Sequence changes in a minibinder directed at a strand edge of KdsC

The edge of a β-sheet poses a mixed chemical problem: its backbone amides and carbonyls need hydrogen-bond partners, while the side chains around it need a complementary surface. At this site on KdsC, the 3-deoxy-D-manno-octulosonate 8-phosphate phosphatase from Pseudomonadota, a short hydrophobic strand lay between helices bearing both positive and negative charges. All structures and outcomes described here came from computational prediction, not measurement.

Target sequence: MTTELQEKLKQVKFVITDVDGVLTDGLLHYDANGEALKSFHVRDGLGIRMLMEAGIQVAVLSGRDSAILRKRIADLGIKLAFLGKLEKESACFELCRQAGVELEQTAYIGDDSVDLPAFAVCGLSFAVADAPEYVKNCADYTLGLGGGKGAFREMSDMILNAQGKAEIYNSAQGFLKTAKKMAQ

Starting binder, 63 residues: MREFLTFSFPEAEFSPELIDRGLAAARRQFAARPELEAIGEPNIFLDGENKKVDFSFEVRPRQ

Structure prediction before any mutation:
């Protein structure tokens, strides 16, 4: 891991995540009534929770809005989301204003061309492993795991390790202490 | 079963000040339901397609 990447990881105070192709594998599960379900990876869920326990804010930015997505967002404890927004550059500015952080302190994870404007303005950008090559070439770091396969968790571990904050979950004792705090 | 009560407010832009005012209005509207209590802080959903903000409160019956 490069010194430049390490310094960017240490500065992260806010994570903005795409959903389809990042928290999911990118498949849309349709029936005659439209999208019927989304499949989310449980390890990403814990990664999101550990970022927030470590004082790092998390927001969702999606071109889609659905009851499925809103329910997952609520279940994860994510308090801020920008839905139904395809133009992601201005959305990243607005989310950072709302969260009270700078773009330089913001990590973005994406998988496709719609994410490239967000990559351009956020201080640290991640592409998932199964993103198109031209998307990976625009990101600061390409993850080893694909969308819906733990890519978000890989990123959250990188951030928390670089900040010296992974002890809240990387041992039995650390996790038990964190779990007691979360239950309050 | 988890239940939510959502209050929507039209917004052309999403400044922190406008969202704070919207949240205060949502809390006043929620107070009209004294049989319910909120669990934690509400979700804030910025709706870019419909130019509104949704404040979604997880609720349970007040004991």
């Amino acid at each position: 891991m490069t010194t430049e990447l390490q310094e960017k990881l240490k500065q992260v105070k806010f994570v903005i995540t795409d959903v389809d192709g990042v928290l999911t594998d990118g498949l849309l599960h349709y029936d005659a009534n439209g999208e019927a379900l989304k499949s989310f990876h449980v390890r990403d869920g814990l990664g999101i929770r550990m970022l927030m326990e470590a004082g790092i804010q998390v927001a969702v930015l999606s071109g889609r809005d659905s009851a499925i997505l809103r329910k997952r967002i609520a279940d994860l404890g994510i308090k801020l989301a920008f839905l139904g927004k395809l133009e992601k550059e201005s959305a990243c500015f607005e989310l950072c204003r709302q969260a009270g952080v700078e773009l330089e302190q913001t990590a973005y994870i994406g998988d496709d061309s719609v994410d490239l404007p967000a990559f351009a303005v956020c201080g640290l950008s991640f592409a998932v492993a199964d993103a198109p090559e031209y998307v990976k070439n625009c990101a600061d770091y390409t993850l080893g795991l694909g969308g819906g396969k733990g890519a978000f968790r890989e990123m959250s571990d990188m951030i928390l390790n670089a900040q010296g904050k992974a002890e809240i979950y990387n041992s039995a004792q650390g996790f038990l202490k964190t779990a007691k705090k979360m239950a309050q | 079963m988890r239940e939510f009560l959502t209050f929507s407010f039209p917004e052309a832009e999403f400044s922190p000040e406008l969202i704070d005012r919207g949240l205060a209005a949502a809390r006043r509207q929620f107070a009209a339901r004294p049989e319910l209590e909120a669990i934690g802080e509400p979700n804030i959903f910025l709706d870019g397609e419909n130019k509104k903000v949704d404040f979604s409160f997880e609720v349970r019956p007040r004991q």

In the starting model, the binder's third strand and the loop after it paired with the target backbone from Lys79 to Gly84. On one side, binder Phe45 lay against target Arg70, Ile73, Ala81 and Leu83. On the other, binder Phe14, Val19's predecessor Ile19, and Leu46 together met target Leu80, Phe82, Glu94 and Gln98. Each step was made from, and compared with, the best design up to that point, termed the parent sequence.

Step 1. The mutations I19V and F45Y were together favored by the calculation and were carried forward. In the binder's first helix, Val19 rested on target Gln98 as isoleucine had. Tyr45 kept the packing of the phenylalanine and added a hydrogen bond to the backbone of target Arg70, while binder Asn43 gained contact with target Lys79. A ring tipped with a hydroxyl may suit a nonpolar patch bordered by backbone, but this step did not separate the two mutations.

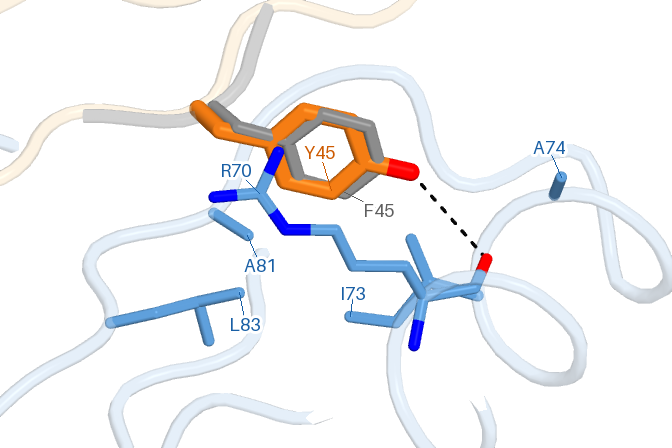
F45Y, with the old side chain in gray, the new one in orange, and target Arg70, Ile73, Ala74, Ala81 and Leu83 in blue. Here and below, any dashes link polar atoms that lie close in one sampled model; a bond that most other predictions lack is treated as absent in the text.

Step 2. N43W, in the third strand, was favored and entered the parent sequence. Like asparagine, tryptophan hydrogen-bonded to the backbone of target Ile78 and touched Lys79, but it also reached Ala74. The gain plausibly came from placing a less polar side chain against the alanine methyl group and the aliphatic part of the lysine.

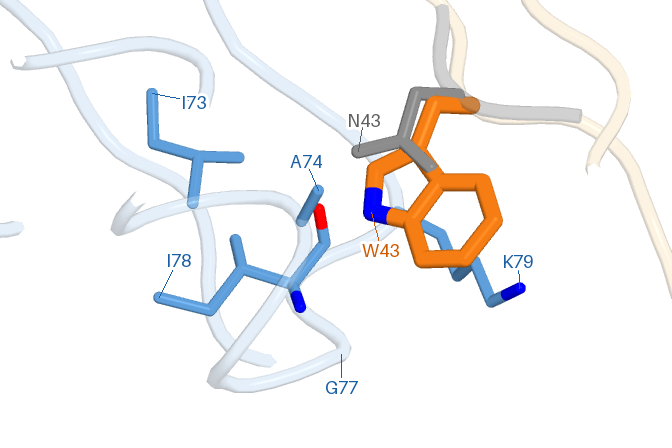
N43W beside target Ile73, Ala74, Gly77, Ile78 and Lys79.

Step 3. F14Y made little difference to the calculation and was not retained. This binder loop residue had leaned on target Phe82, and as tyrosine it also met Glu94. The added contact brought no evident benefit on its own.

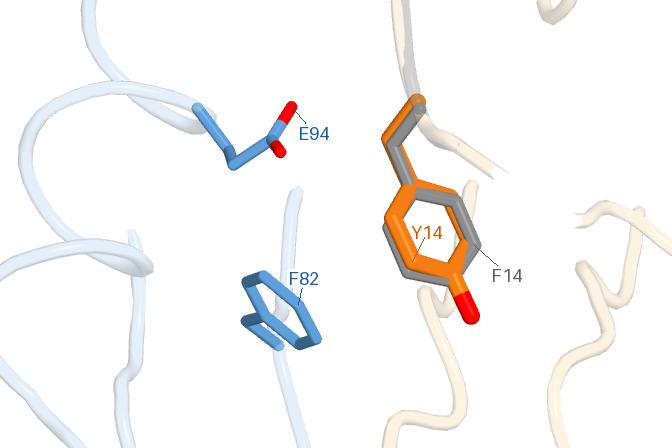
F14Y with target Phe82 and Glu94.

Step 4. W43V was neither favored nor disfavored, so Trp43 stayed. Valine kept the contact with target Lys79 but gave up Ala74 and the hydrogen bond to Ile78. Meanwhile, binder Tyr45 regained its bond to the target Arg70 backbone, which was absent from the parent model. A small nonpolar side chain therefore seemed sufficient at position 43, although the recovered bond may have offset some loss.

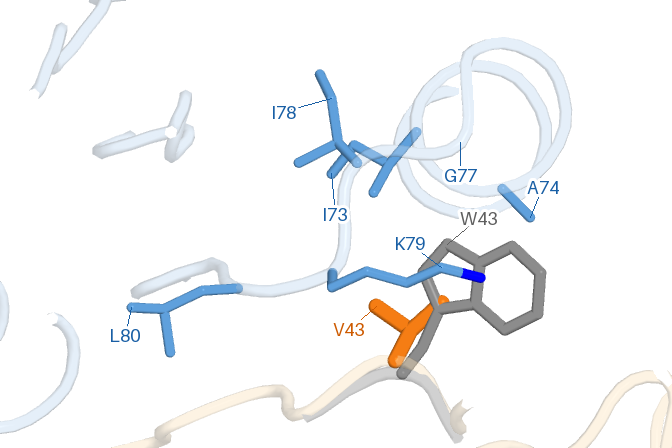
W43V among target residues including Ala74, Ile78 and Lys79.

Step 5. V19N was disfavored by the calculation and was discarded. Asparagine still lay against target Gln98 and even formed a hydrogen bond with it. Elsewhere, binder Phe14 gained contact with target Glu94, while binder Leu46 lost target Leu80. The new bond may not have repaid the cost of removing water from an amide, and asparagine is also a poor helix former.

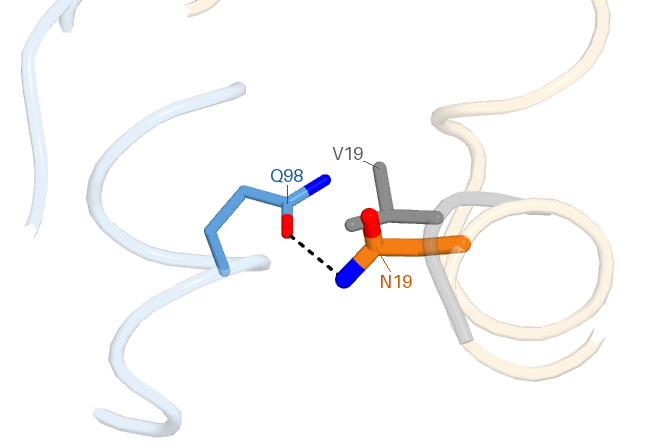
V19N next to target Gln98.

Step 6. E41D was essentially neutral in the calculation, and the parent sequence was kept. Either acid at this loop position hydrogen-bonded to target Lys79 through the binder's main chain, which probably explained why shortening the side chain mattered so little.

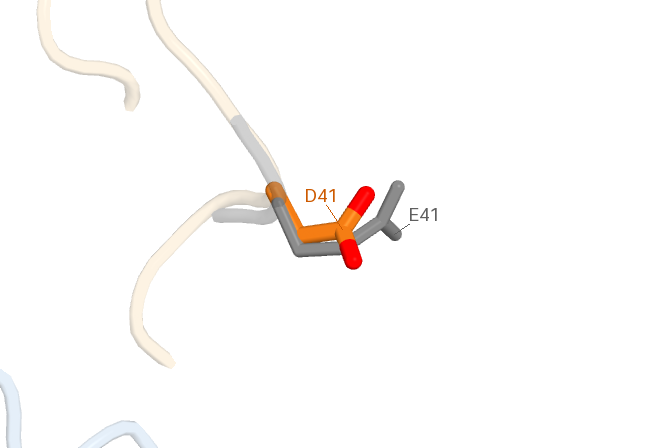
E41D, with no target residue near enough to be drawn.

Step 7. Y45L combined with L46W was strongly disfavored, and neither was kept. The binder settled into a different pose. Residue 45 left target Arg70, Ile73, Ala81 and Leu83 for Phe82 and Glu94. Residue 46, formerly against target Leu80 and Phe82, now lay on Ile78, Lys79 and Leu80, keeping its backbone pairing with Ala81 but not Leu83. Shrinking one strand residue while enlarging its neighbor apparently spoiled the original fit, though the share of each was unresolved.

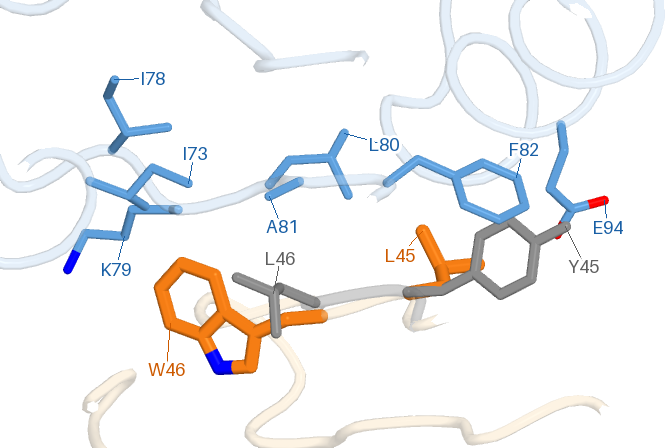
L46W and Y45L, with the old binder laid onto the new pose, near target Ile73, Ile78 to Phe82, and Glu94.

Step 8. The pair V19A and Y45F was disfavored and was dropped. Alanine only grazed target Gln98, against which valine had packed, whereas Phe45 had the same neighbors as tyrosine. Binder Phe14 also lost target Phe82, and binder Leu46 lost target Leu80. This suggested looser packing on that flank, but the outcome could not be assigned to either mutation from this step.

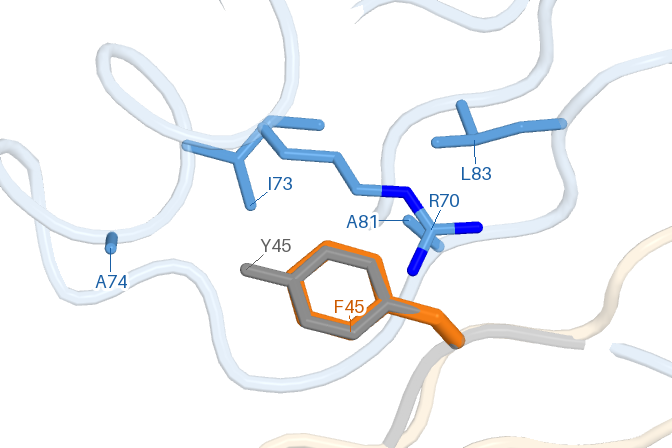
Y45F with target Arg70, Ile73, Ala74, Ala81 and Leu83.

Step 9. Made alone, Y45F was disfavored by the calculation, so tyrosine remained. Both rings sat against target Arg70, Ile73, Ala81 and Leu83, so the contacts did not explain the difference. The comparison nevertheless isolated the hydroxyl as useful. Its hydrogen bond to the Arg70 backbone was a possible reason, although that bond appeared only in some models and not in the parent's.

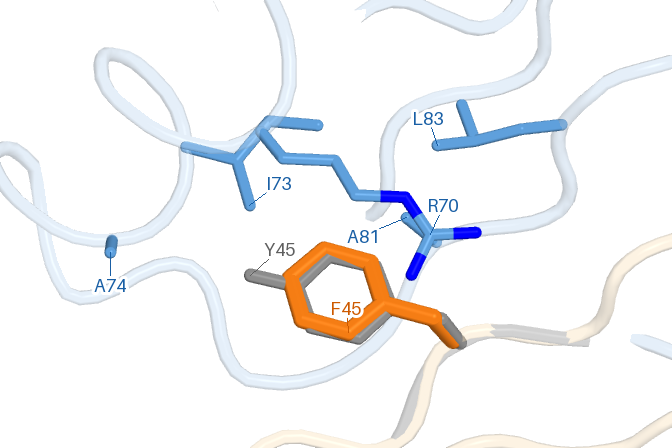
Y45F facing target Arg70, Ile73, Ala74, Ala81 and Leu83.

Step 10. When W43N and Y45F were combined, the calculation strongly disfavored the result, and the parent sequence stood. Asn43 retained target Ala74 and the bond to the Ile78 backbone but lost Lys79, while the packing partners of residue 45 were unchanged. The penalty exceeded that of Y45F alone, in agreement with the preference for tryptophan over asparagine in step 2.

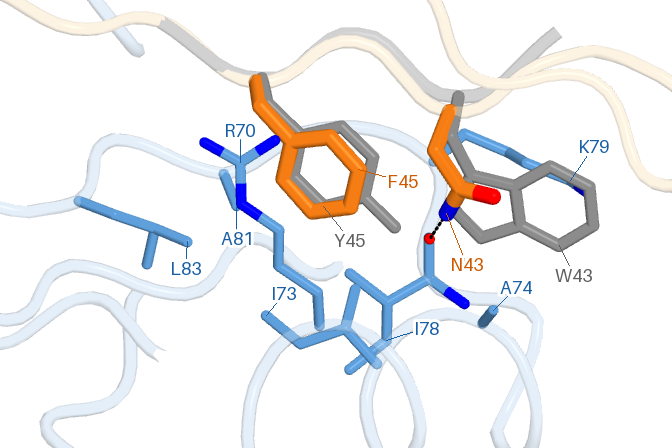
Y45F and W43N with target Arg70, Ile73, Ala74, Ile78, Lys79, Ala81 and Leu83.

Step 11. The single mutation L46Q was strongly disfavored and was rejected. Leucine had covered target Leu80 and Phe82 while its backbone paired with Ala81 and Leu83. With glutamine, the binder could no longer be placed reliably, so no new contacts could be read. A polar amide was probably ill suited to this hydrophobic surface at the center of the strand pairing.

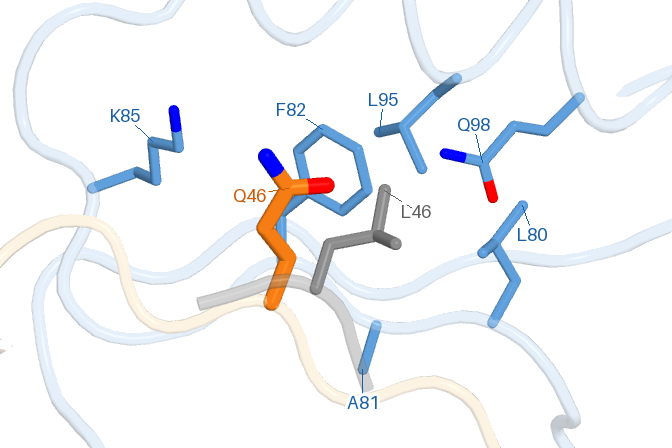
L46Q among target Leu80, Ala81, Phe82, Lys85, Leu95 and Gln98.

Step 12. F14Y together with D47E was favored by the calculation, and both joined the parent sequence. Tyr14 added target Glu94 to its contact with Phe82. Glu47, in the third strand, remained near the like-charged target Asp65, and binder Leu46 lost contact with target Leu80. Since F14Y alone had been neutral, the gain seemed to require Glu47, either by itself or with Tyr14. The longer side chain might position its charge more comfortably, but the contacts did not show this.

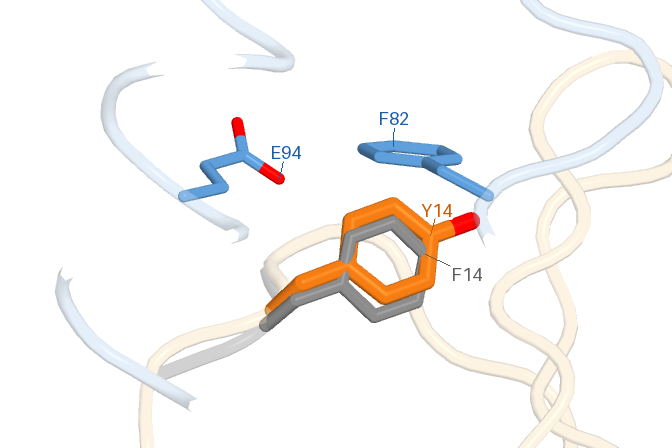
F14Y beside target Phe82 and Glu94.

Step 13. W43F and E47D, made together, were disfavored and were not adopted. Phe43 lay on target Ala74, Gly77 and Lys79 as tryptophan had, and touched Ile78, but lacked the indole NH to bond with that residue's backbone. Asp47 stayed close to target Asp65, and binder Leu46 regained target Leu80. Valine had lost the same hydrogen bond without penalty, so the reversal at position 47 may have contributed, but neither mutation was isolated.

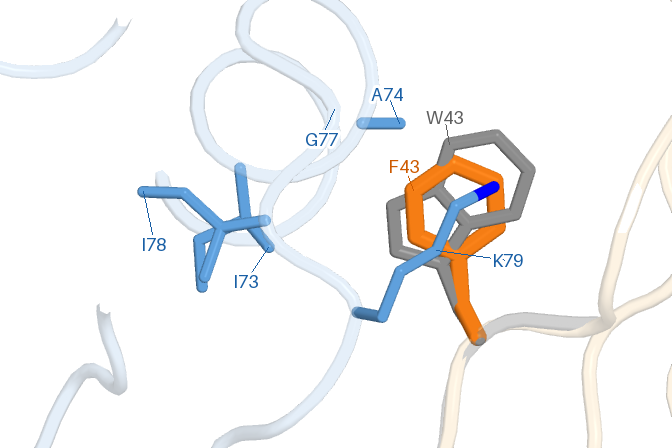
W43F against target Ile73, Ala74, Gly77, Ile78 and Lys79.

Step 14. R2P with L46V was strongly disfavored, leaving the parent sequence unchanged. Arg2, in the binder's N-terminal loop, had formed a salt bridge with target Asp75 and a hydrogen bond to the Ala74 backbone, whereas proline made no consistent contact. Val46 preserved the backbone pairing and the contact with target Phe82. Binder Phe4 and Tyr45 lost target Ala74 and Leu83, respectively, and binder Glu49 lost its backbone bond to target Gly84. New contacts from binder Tyr14, Glu47 and Glu49 to target Leu86, Asp65 and Lys85, respectively, evidently did not compensate. Either the missing arginine or the shorter, β-branched valine could have been responsible.

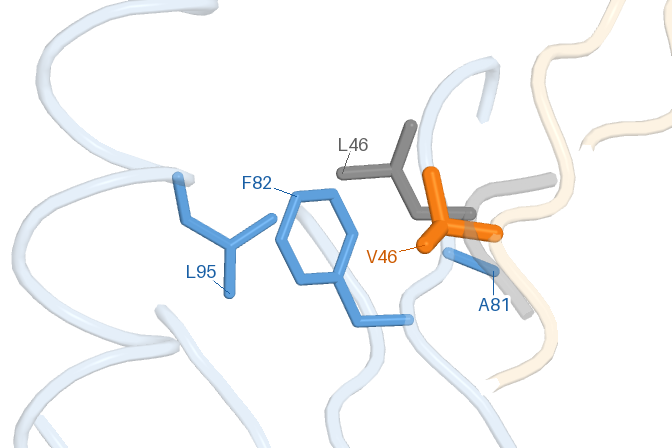
L46V near target Ala81, Phe82 and Leu95.

Step 15. For Y45K plus G48L, the calculation strongly disfavored the change, and both were discarded. No dependable binding arrangement was predicted. In the parent, Tyr45 had covered the patch beside target Arg70, and loop residue Gly48 had made a backbone hydrogen bond with target Leu83. Lysine would replace the ring with a positive charge near that arginine, and leucine might crowd or strain the loop, but these possibilities were not separated.

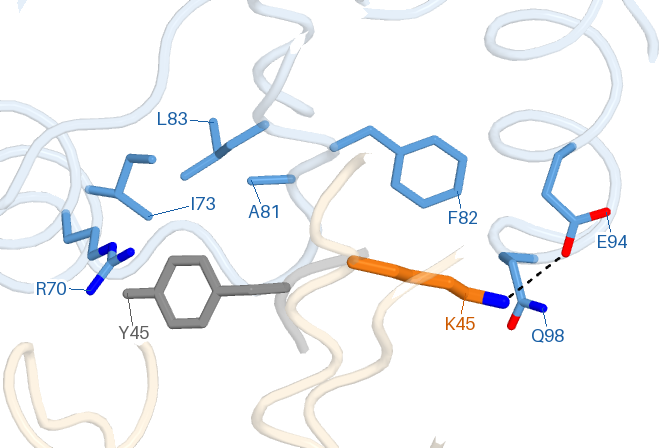
Y45K with target Arg70, Ile73, Ala81, Phe82, Leu83, Glu94 and Gln98.

The best design was that of step 12, which carried F14Y, I19V, N43W, F45Y and D47E. The calculation strongly favored it over the starting binder, and its interface was predicted with confidence.

Final binder sequence: MREFLTFSFPEAEYSPELVDRGLAAARRQFAARPELEAIGEPWIYLEGENKKVDFSFEVRPRQ

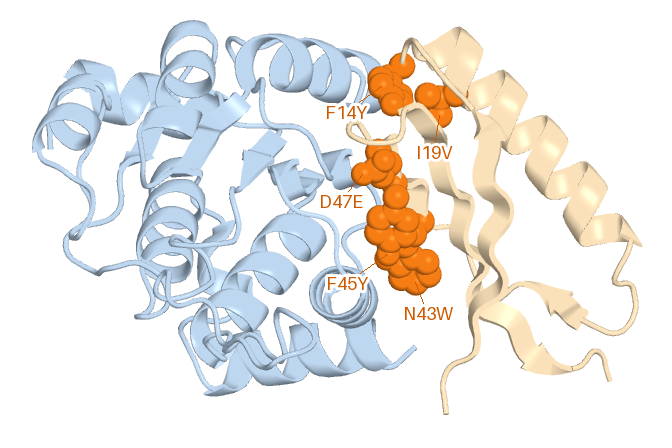
The whole final complex, with the target in pale blue, the binder in pale orange, and the side chains that differ from the start as orange spheres.

Overall, the predictions favored a binder that extended the target's sheet through the backbones of residues 44, 46, 48 and 49 and covered the nonpolar surface on both sides. The clearest preferences were tyrosine over phenylalanine at position 45, against target Arg70, Ile73, Ala81 and Leu83, and leucine over glutamine at position 46, against target Phe82. Position 43 was served about equally by tryptophan and valine, and less well by asparagine. Valine suited position 19, and glutamate at 47 was favored in the company of Tyr14. Salt bridges from binder Arg2 and Asp54 to target Asp75 and Arg70 were retained, though neither was tested alone. The predictions argued against polar amides at positions 19, 43 and 46. With less certainty, because the mutations came in pairs, they also argued against removing the ring at 45, resizing Leu46, shrinking Val19, or replacing Arg2 or Gly48.